Designing an antibody against a MerR family regulator

A helical serine, surrounded by arginines, takes hydrogen bonds from two heavy loops of the starting antibody Fv. It belongs to the target, a MerR family transcriptional regulator from Brevibacterium.

Target: MHIYLADRRYFVKRTGGKLLEEFFAVVGASRGRTFSISVVAEMTGMGVQTLRQYESRGLVAPSRTNGGTRRYNRGDIARLRRVRELVDMGANLASIGIILDLQDENDSLRYELRRTQ

Starting design: VH: DVQLQESGPSLVKPSQTLSLTCSVTGDTYSVGRLSWIRKFPGNRLEYMGYVHIRGQIYYNPSLKSRISITRDTSKNQYYLDLNSVTTEDTATYYCANTVEGYWGQGTLVTVSA VL: DIVLTQSPATLSVTPGNSVSLSCRASQSVEDELHWYQQKSHESPRLLIKFASTLASGIPSRFSGSGSGTDFTLSINSVETEDFGMYFCQQDYTSRSTFGGGTKLEIK

Modelled complex:
Amino acid sequence: MHIYLADRRYFVKRTGGKLLEEFFAVVGASRGRTFSISVVAEMTGMGVQTLRQYESRGLVAPSRTNGGTRRYNRGDIARLRRVRELVDMGANLASIGIILDLQDENDSLRYELRRTQ
Amino acid sequence: DVQLQESGPSLVKPSQTLSLTCSVTGDTYSVGRLSWIRKFPGNRLEYMGYVHIRGQIYYNPSLKSRISITRDTSKNQYYLDLNSVTTEDTATYYCANTVEGYWGQGTLVTVSA
Amino acid sequence: DIVLTQSPATLSVTPGNSVSLSCRASQSVEDELHWYQQKSHESPRLLIKFASTLASGIPSRFSGSGSGTDFTLSINSVETEDFGMYFCQQDYTSRSTFGGGTKLEIK
């Protein structure tokens, strides 16, 4: 039996990578699925040290296992791809954090506006 | 450039609450995770805990019933509260982002009657 | 807890000579191991991040190597300003820990 997914926030911009598309193809089968830092590095094409730097700079906040190691979810990976897009445009890391927060707020406000129409 | 500075009392009586403030100035949006670390006499460093700008908080289990780390984003200030202190809490206290290498100057807090 | 064991506890060296400091982790921390210098009455100064990346403004005589459980900080041609305490720190798990330190002193 399929669980109906009505939340459009599961949509993610299409960017490179066959691996990202495979990730979202399993969403209905493992909604809470998380990935290790090494898997995410492979999925995003980022270095492990880069992922750790992004966390330190406040751009992403993966959850932790009981042993304290990092676990990234679907939202974290989507956020990392947004970071890469902004880096590629020439933004510095501090500005990227601000931009991402503003984009998130804009999306939330647009969603609420449409819901009231 | 980022500057961190600890402030608070230098002397606290046993059983009281030690309260410290970390003020962040300069490029404040570069500090994603703010940690508290203390250095005991004898050069032993202890990681006390952190608050992440995205809301995650971690407390060292050895302190978790006594420690609170909070922040005021409008003031770019971070706070450490350590309850029920004893003389064993005498240390130099630092706020830091350890991966980026940003550290305050440290503040010595002595716990004595 | 991940225990970091630093050796030796004290290292005496004549300026101009090179030294290596060891940090061993009780379990793998991959490369999330940082090296700090702390002189008397100063804050810790980040030397090496992620096992081998030289921090901004640190002289190239400092270098780091290793991964997993065994890490080395090397100082090529020690200068008089290098004497002091050296600490390793793992940030691999949420409960970050520090080593006990190595004191580098003049011989």

All structures and binding changes here are computed predictions, not observations. Numbering is sequential along each chain. Antibody residues are marked heavy or light, and unmarked residues are the target's. The baseline is the best design so far.

Step 1. Problem: Heavy Gly32 hydrogen-bonds to Ser56, backbone to backbone; light Ser94 does likewise with Gly68 and touches Arg64. What follows from glutamine in place of heavy Gly32 and histidine in place of light Ser94? Solution: The pair ranks far worse. No reliable binding pose emerges; perhaps added bulk disturbs a close backbone approach.

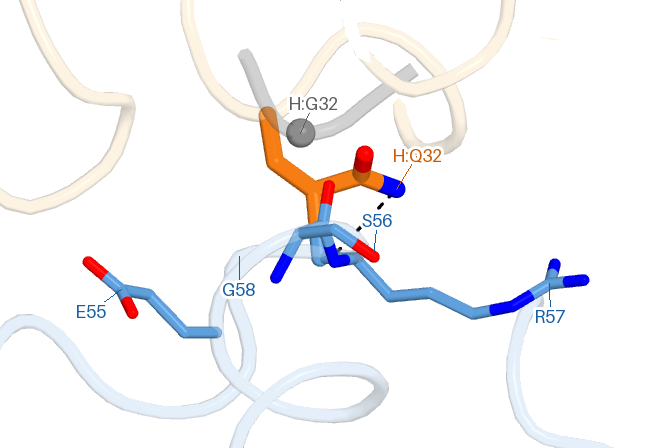
Glutamine (orange) in place of heavy Gly32 (gray), with target Glu55, Ser56, Arg57 and Gly58 (blue). In every panel, a dashed line is a polar contact in that particular model; only those that persist from model to model count as bonds in the text.

Step 2. Problem: Heavy Tyr29 rests on Ile98, and light Glu30 forms a salt bridge with Arg52. How do phenylalanine in place of heavy Tyr29 and tyrosine in place of light Glu30 fare? Solution: They score far below the baseline. The complex is uncertain, but a neutral ring may suit this arginine-rich surface less than an acid does.

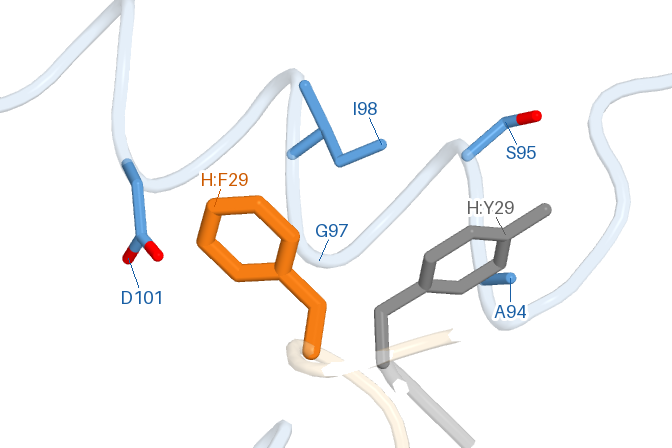
Phenylalanine in place of heavy Tyr29, near Ala94 and Ile98.

Step 3. Problem: Heavy Gln56 hydrogen-bonds to the backbone of Ala61 and Pro62, while light Thr93 lies against Gly68. What about tyrosine in place of heavy Gln56 and tryptophan in place of light Thr93? Solution: The calculation strongly disfavors them. It cannot place the antibody confidently, possibly because large rings fit poorly against the target's backbone.

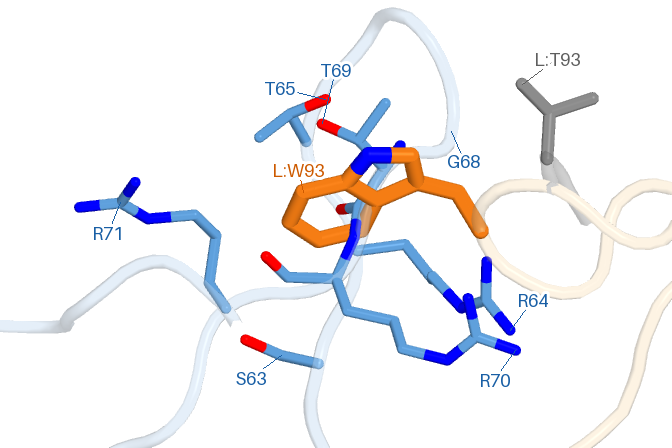
Tryptophan in place of light Thr93, overlaid on the earlier pose near Arg64, Gly68 and Thr69.

Step 4. Problem: Heavy Tyr29 contacts Ile98, and light Glu32 bridges Arg52 and Arg70. What happens with aspartate in place of each? Solution: This is expected to enhance affinity greatly and becomes the baseline. Light Asp32 keeps both salt bridges, while heavy Asp29 only grazes Arg57, Ala94 and Ile98. A shorter light-chain acid may pay less to hold still, or the extra negative charge may complement this basic site; neither replacement is tested alone.

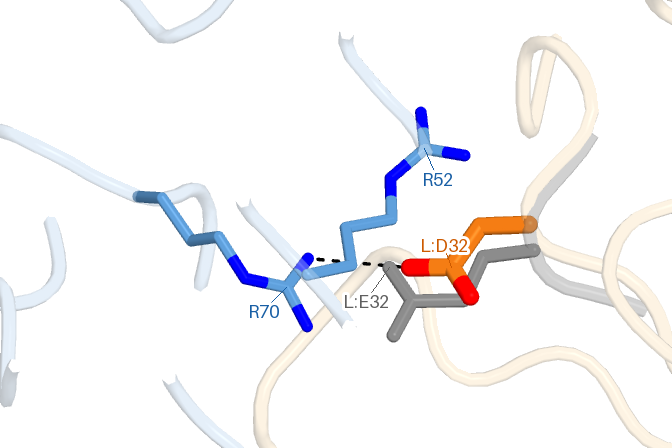
Aspartate in place of light Glu32, with Arg52 and Arg70.

Step 5. Problem: Heavy His52 hydrogen-bonds to the Glu55 and Val60 backbone and touches Gly58 and Ala61; light Ser94 meets Arg64 and Gly68. How do leucine in place of heavy His52 and isoleucine in place of light Ser94 compare? Solution: They come out far behind in the prediction. No trustworthy pose results; branched, nonpolar side chains may fit these spots badly.

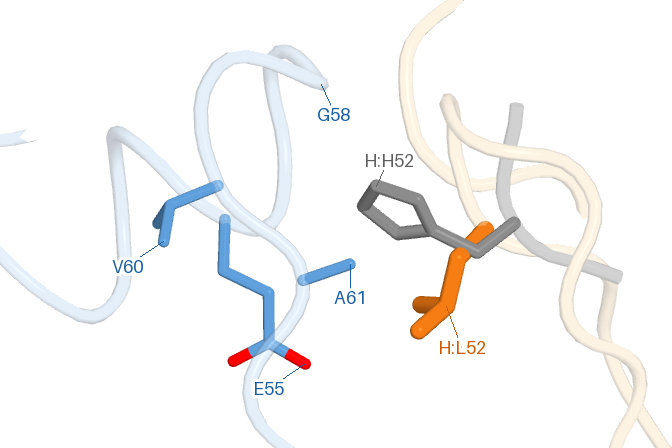
Leucine in place of heavy His52, overlaid on the earlier pose near Glu55, Gly58, Val60 and Ala61.

Step 6. Problem: Heavy His52 makes those same contacts, and light Thr93 touches Gly68. What comes of valine in place of heavy His52 and serine in place of light Thr93? Solution: Affinity is expected to fall sharply. With the pose unresolved, valine's branching and threonine's lost methyl are both possible causes.

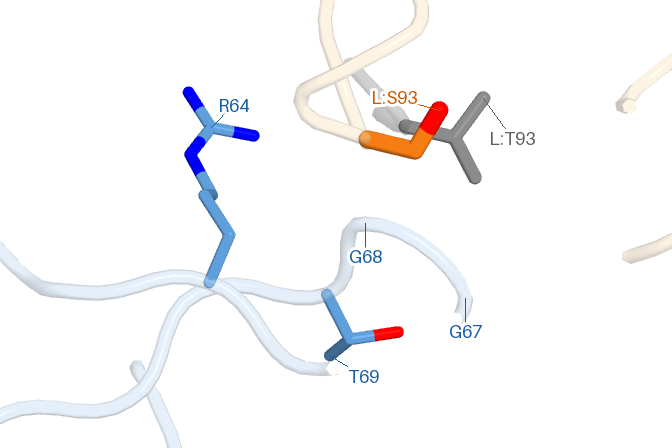
Serine in place of light Thr93, near Gly67, Gly68 and Thr69.

Step 7. Problem: Heavy Ile53 covers Gly58, and light Phe50 lies against Gln49 and Arg52. What do aspartate in place of heavy Ile53 and valine in place of light Phe50 do? Solution: The design ranks about level, so the baseline stays. Heavy Asp53 skims Arg57, and light Val50 contacts Val48 and Gln49. Ser56 loses its bond to heavy Gly32 but gains contact with heavy Arg33, so the shifts may cancel.

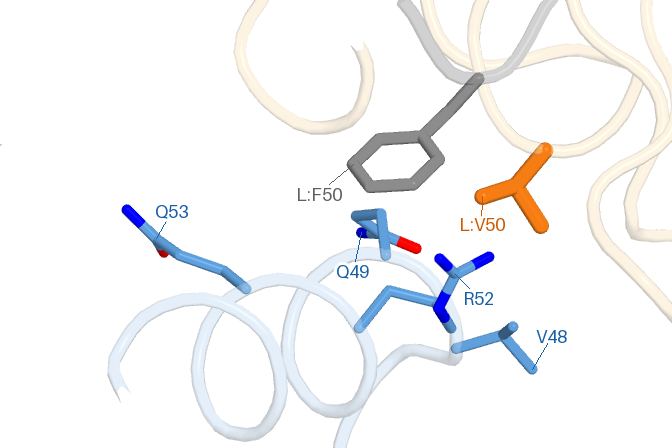
Valine in place of light Phe50, with Val48, Gln49 and Arg52.

Step 8. Problem: Heavy Arg33 bonds to Ser56 through its backbone and sits near positively charged Arg64 and Arg70; heavy Gln56 bonds to Ala61 and Pro62. What about asparagine in place of heavy Arg33 and glutamate in place of heavy Gln56? Solution: The pair scores far below the baseline. Heavy Asn33 keeps the backbone bond, but heavy Glu56 hardly reaches Ala61, and heavy Gly32 and His52 lose bonds too. Glutamate cannot donate hydrogen bonds to backbone carbonyls, which may contribute.

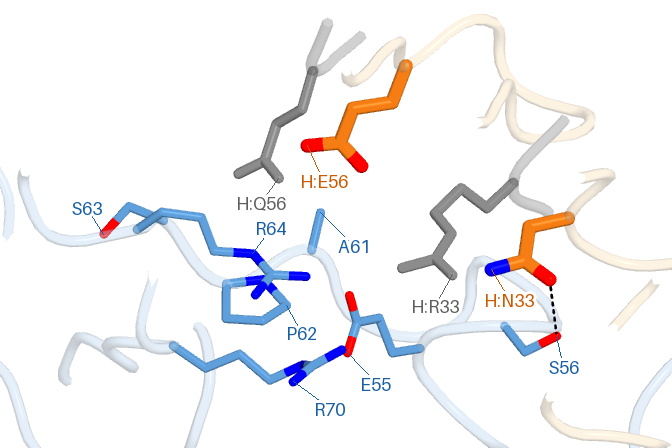
Asparagine in place of heavy Arg33 and glutamate in place of heavy Gln56, with Ser56, Ala61 and Pro62.

Step 9. Problem: Light Asp32 pairs with Arg52 and Arg70, and light Thr53 hydrogen-bonds to Gln49. How does serine in place of each fare? Solution: It ranks far worse. No dependable complex is predicted. Serine can still hydrogen-bond but cannot form salt bridges, making the missing acid the likelier cause.

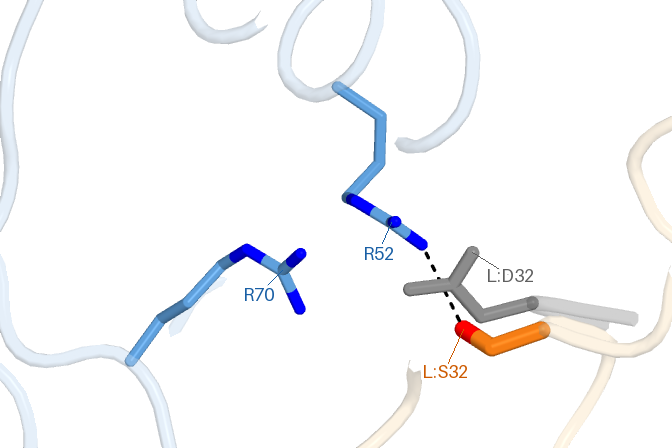
Serine in place of light Asp32, with Arg52 and Arg70.

Step 10. Problem: Heavy Gln56 reaches the Ala61 and Pro62 backbone, and light Thr93 rests on Gly68. What follows from asparagine in place of both? Solution: This is expected to reduce affinity greatly. The pose is uncertain; the shorter heavy-chain amide may fall short of its partners, or threonine's shape may matter.

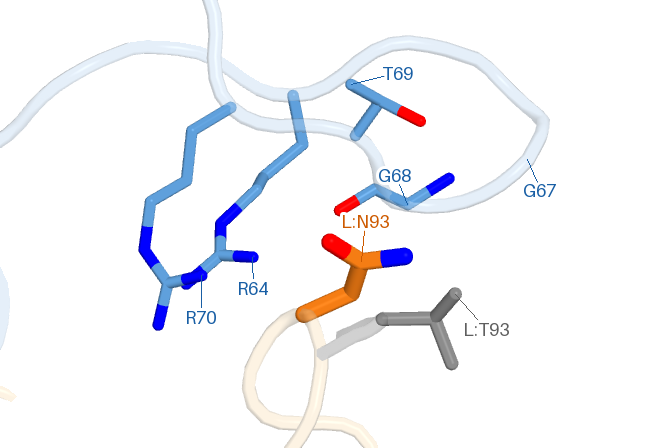
Asparagine in place of light Thr93, near Gly68 and Thr69.

Step 11. Problem: Heavy Ser30 brushes Ser56 and Arg57, and the backbone of light Asp91 hydrogen-bonds to Arg70. What happens with lysine in place of heavy Ser30 and glutamate in place of light Asp91? Solution: The pair comes out ahead in the prediction and is carried forward. Heavy Lys30 lies against Arg57 despite their like charges, while light Glu91 scarcely meets Arg64 and Arg70. Added packing may help, but the contacts do not clearly explain the gain.

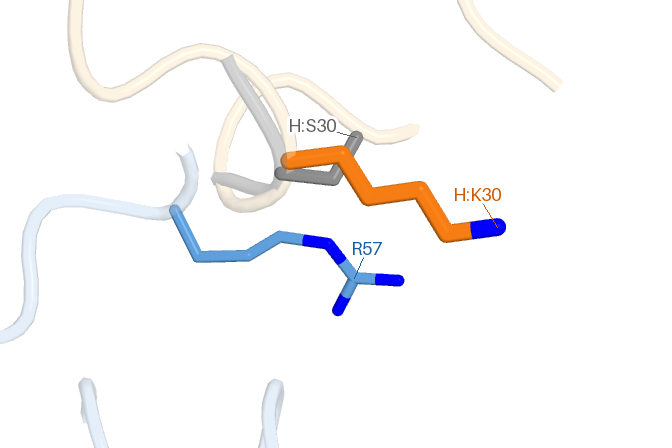
Lysine in place of heavy Ser30, with Arg57.

Step 12. Problem: Heavy Ile53 touches Gly58, and heavy Glu100 forms a salt bridge with Arg57. How do histidine in place of heavy Ile53 and glutamine in place of heavy Glu100 compare? Solution: They are strongly disfavored by the calculation. No convincing pose is found. Neutral glutamine may leave Arg57 without a countercharge, though histidine's ring could also interfere.

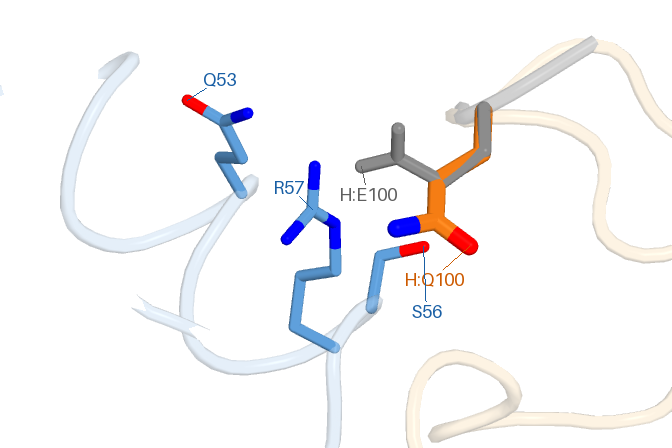
Glutamine in place of heavy Glu100, overlaid on the earlier pose near Gln53, Ser56 and Arg57.

Step 13. Problem: Heavy Arg33 now pairs with Glu55, still bonding to Ser56 near Arg64 and Arg70; heavy Ile53 touches Gly58. What do methionine in place of heavy Arg33 and valine in place of heavy Ile53 do? Solution: They score above the baseline, and both are kept. Heavy Met33 lies against Glu55 and retains the Ser56 bond, while heavy Val53 still covers Gly58. Heavy Tyr50 gains a bond to Arg64, and Arg52 trades light Glu30 and Asp31 for light Glu91. Relief of charge repulsion may contribute.

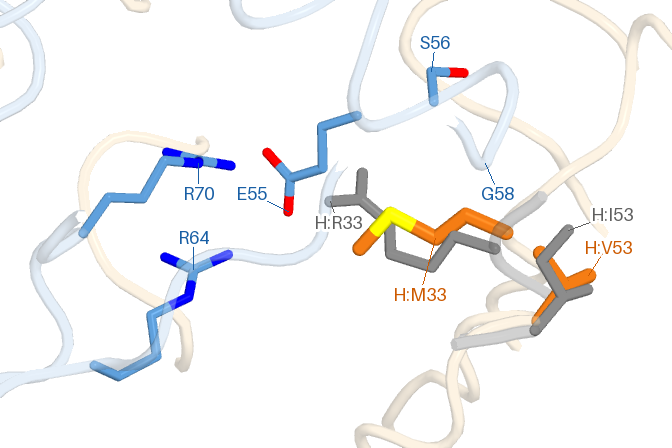
Methionine in place of heavy Arg33 and valine in place of heavy Ile53, with Glu55, Ser56 and Gly58.

Step 14. Problem: Heavy His52 bonds to the Glu55 and Val60 backbone, and heavy Arg54 contacts Val60, Ala61 and Arg79. What comes of alanine in place of heavy His52 and lysine in place of heavy Arg54? Solution: Predicted affinity is about unchanged, and neither is kept. Heavy Ala52 makes no lasting contact, while heavy Lys54, still near Arg79, forms a salt bridge with Asp101 that may offset the lost bonds.

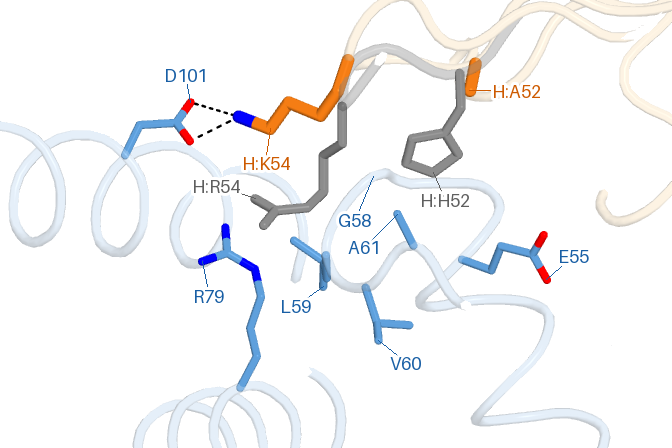
Alanine in place of heavy His52 and lysine in place of heavy Arg54, with Glu55, Arg79 and Asp101.

Step 15. Problem: Heavy Gly32 bonds to the Ser56 backbone, and heavy Val99 touches Arg52 and Ser56. What about tyrosine in place of heavy Gly32 and isoleucine in place of heavy Val99? Solution: The design ranks far worse. Its placement is unreliable; as in step 1, extra bulk may crowd Ser56.

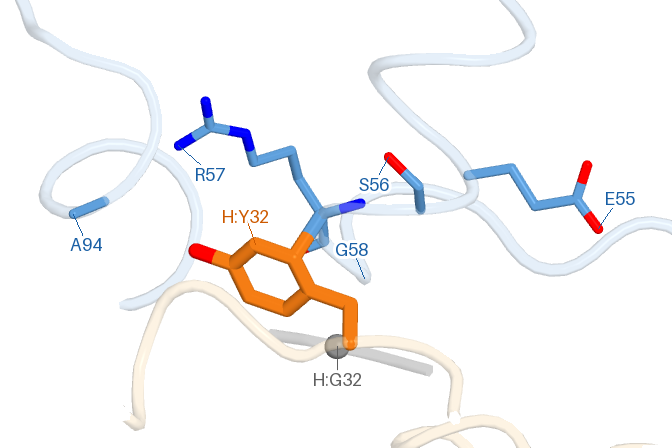
Tyrosine in place of heavy Gly32, near Ser56, Arg57 and Gly58.

Step 16. Problem: Heavy Tyr50 hydrogen-bonds to Arg64; light Ser94 touches Arg64 and bonds to Gly68. How do phenylalanine in place of heavy Tyr50 and glutamate in place of light Ser94 fare? Solution: They roughly tie with the baseline, which stands. Heavy Phe50, lacking the hydroxyl, loses its bond, while light Glu94 keeps both contacts. An acid near Arg64 may compensate.

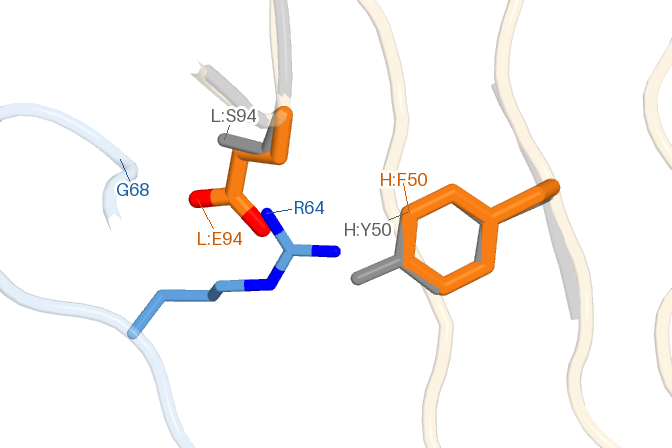
Phenylalanine in place of heavy Tyr50 and glutamate in place of light Ser94, with Arg64 and Gly68.

The best design comes from step 13 and ranks far better than the start. It carries heavy Asp29, Lys30, Met33 and Val53, with light Asp32 and Glu91.

Final design: VH: DVQLQESGPSLVKPSQTLSLTCSVTGDTDKVGMLSWIRKFPGNRLEYMGYVHVRGQIYYNPSLKSRISITRDTSKNQYYLDLNSVTTEDTATYYCANTVEGYWGQGTLVTVSA VL: DIVLTQSPATLSVTPGNSVSLSCRASQSVEDDLHWYQQKSHESPRLLIKFASTLASGIPSRFSGSGSGTDFTLSINSVETEDFGMYFCQQEYTSRSTFGGGTKLEIK

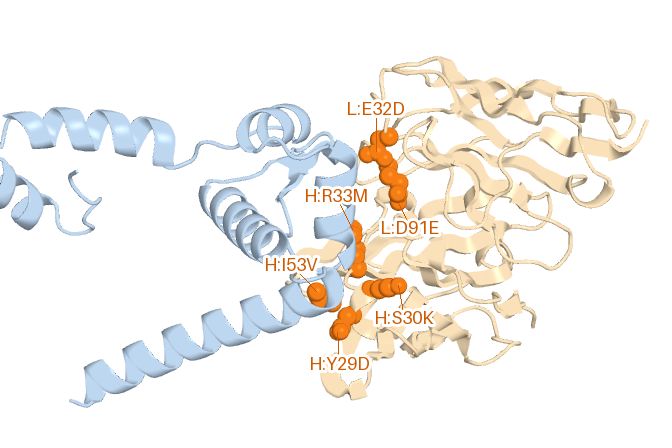
The final complex, with the target pale blue, the antibody pale orange and side chains that differ from the start as orange spheres.

The predictions favor acids facing the target's arginines: light Asp32 at Arg52 and Arg70, light Glu91 at Arg52, and heavy Glu100 at Arg57. They also favor designs with acidic heavy Asp29 and neutral heavy Met33, although heavy Lys30 shows that a positive charge can be accommodated.

Along the target's backbone, they favor tiny heavy Gly32 at Ser56, the long amide of heavy Gln56 at Ala61 and Pro62, and compact light Thr93 at Gly68. Heavy positions 50, 52, 53 and 54 and light positions 50 and 94 tolerate some alternatives.

Because replacements come in pairs, each preference is an inference. On that footing, the predictions argue against enlarging heavy Gly32, neutralizing light Asp32 or heavy Glu100, replacing heavy Gln56 or light Thr93, and putting branched nonpolar side chains at heavy position 52.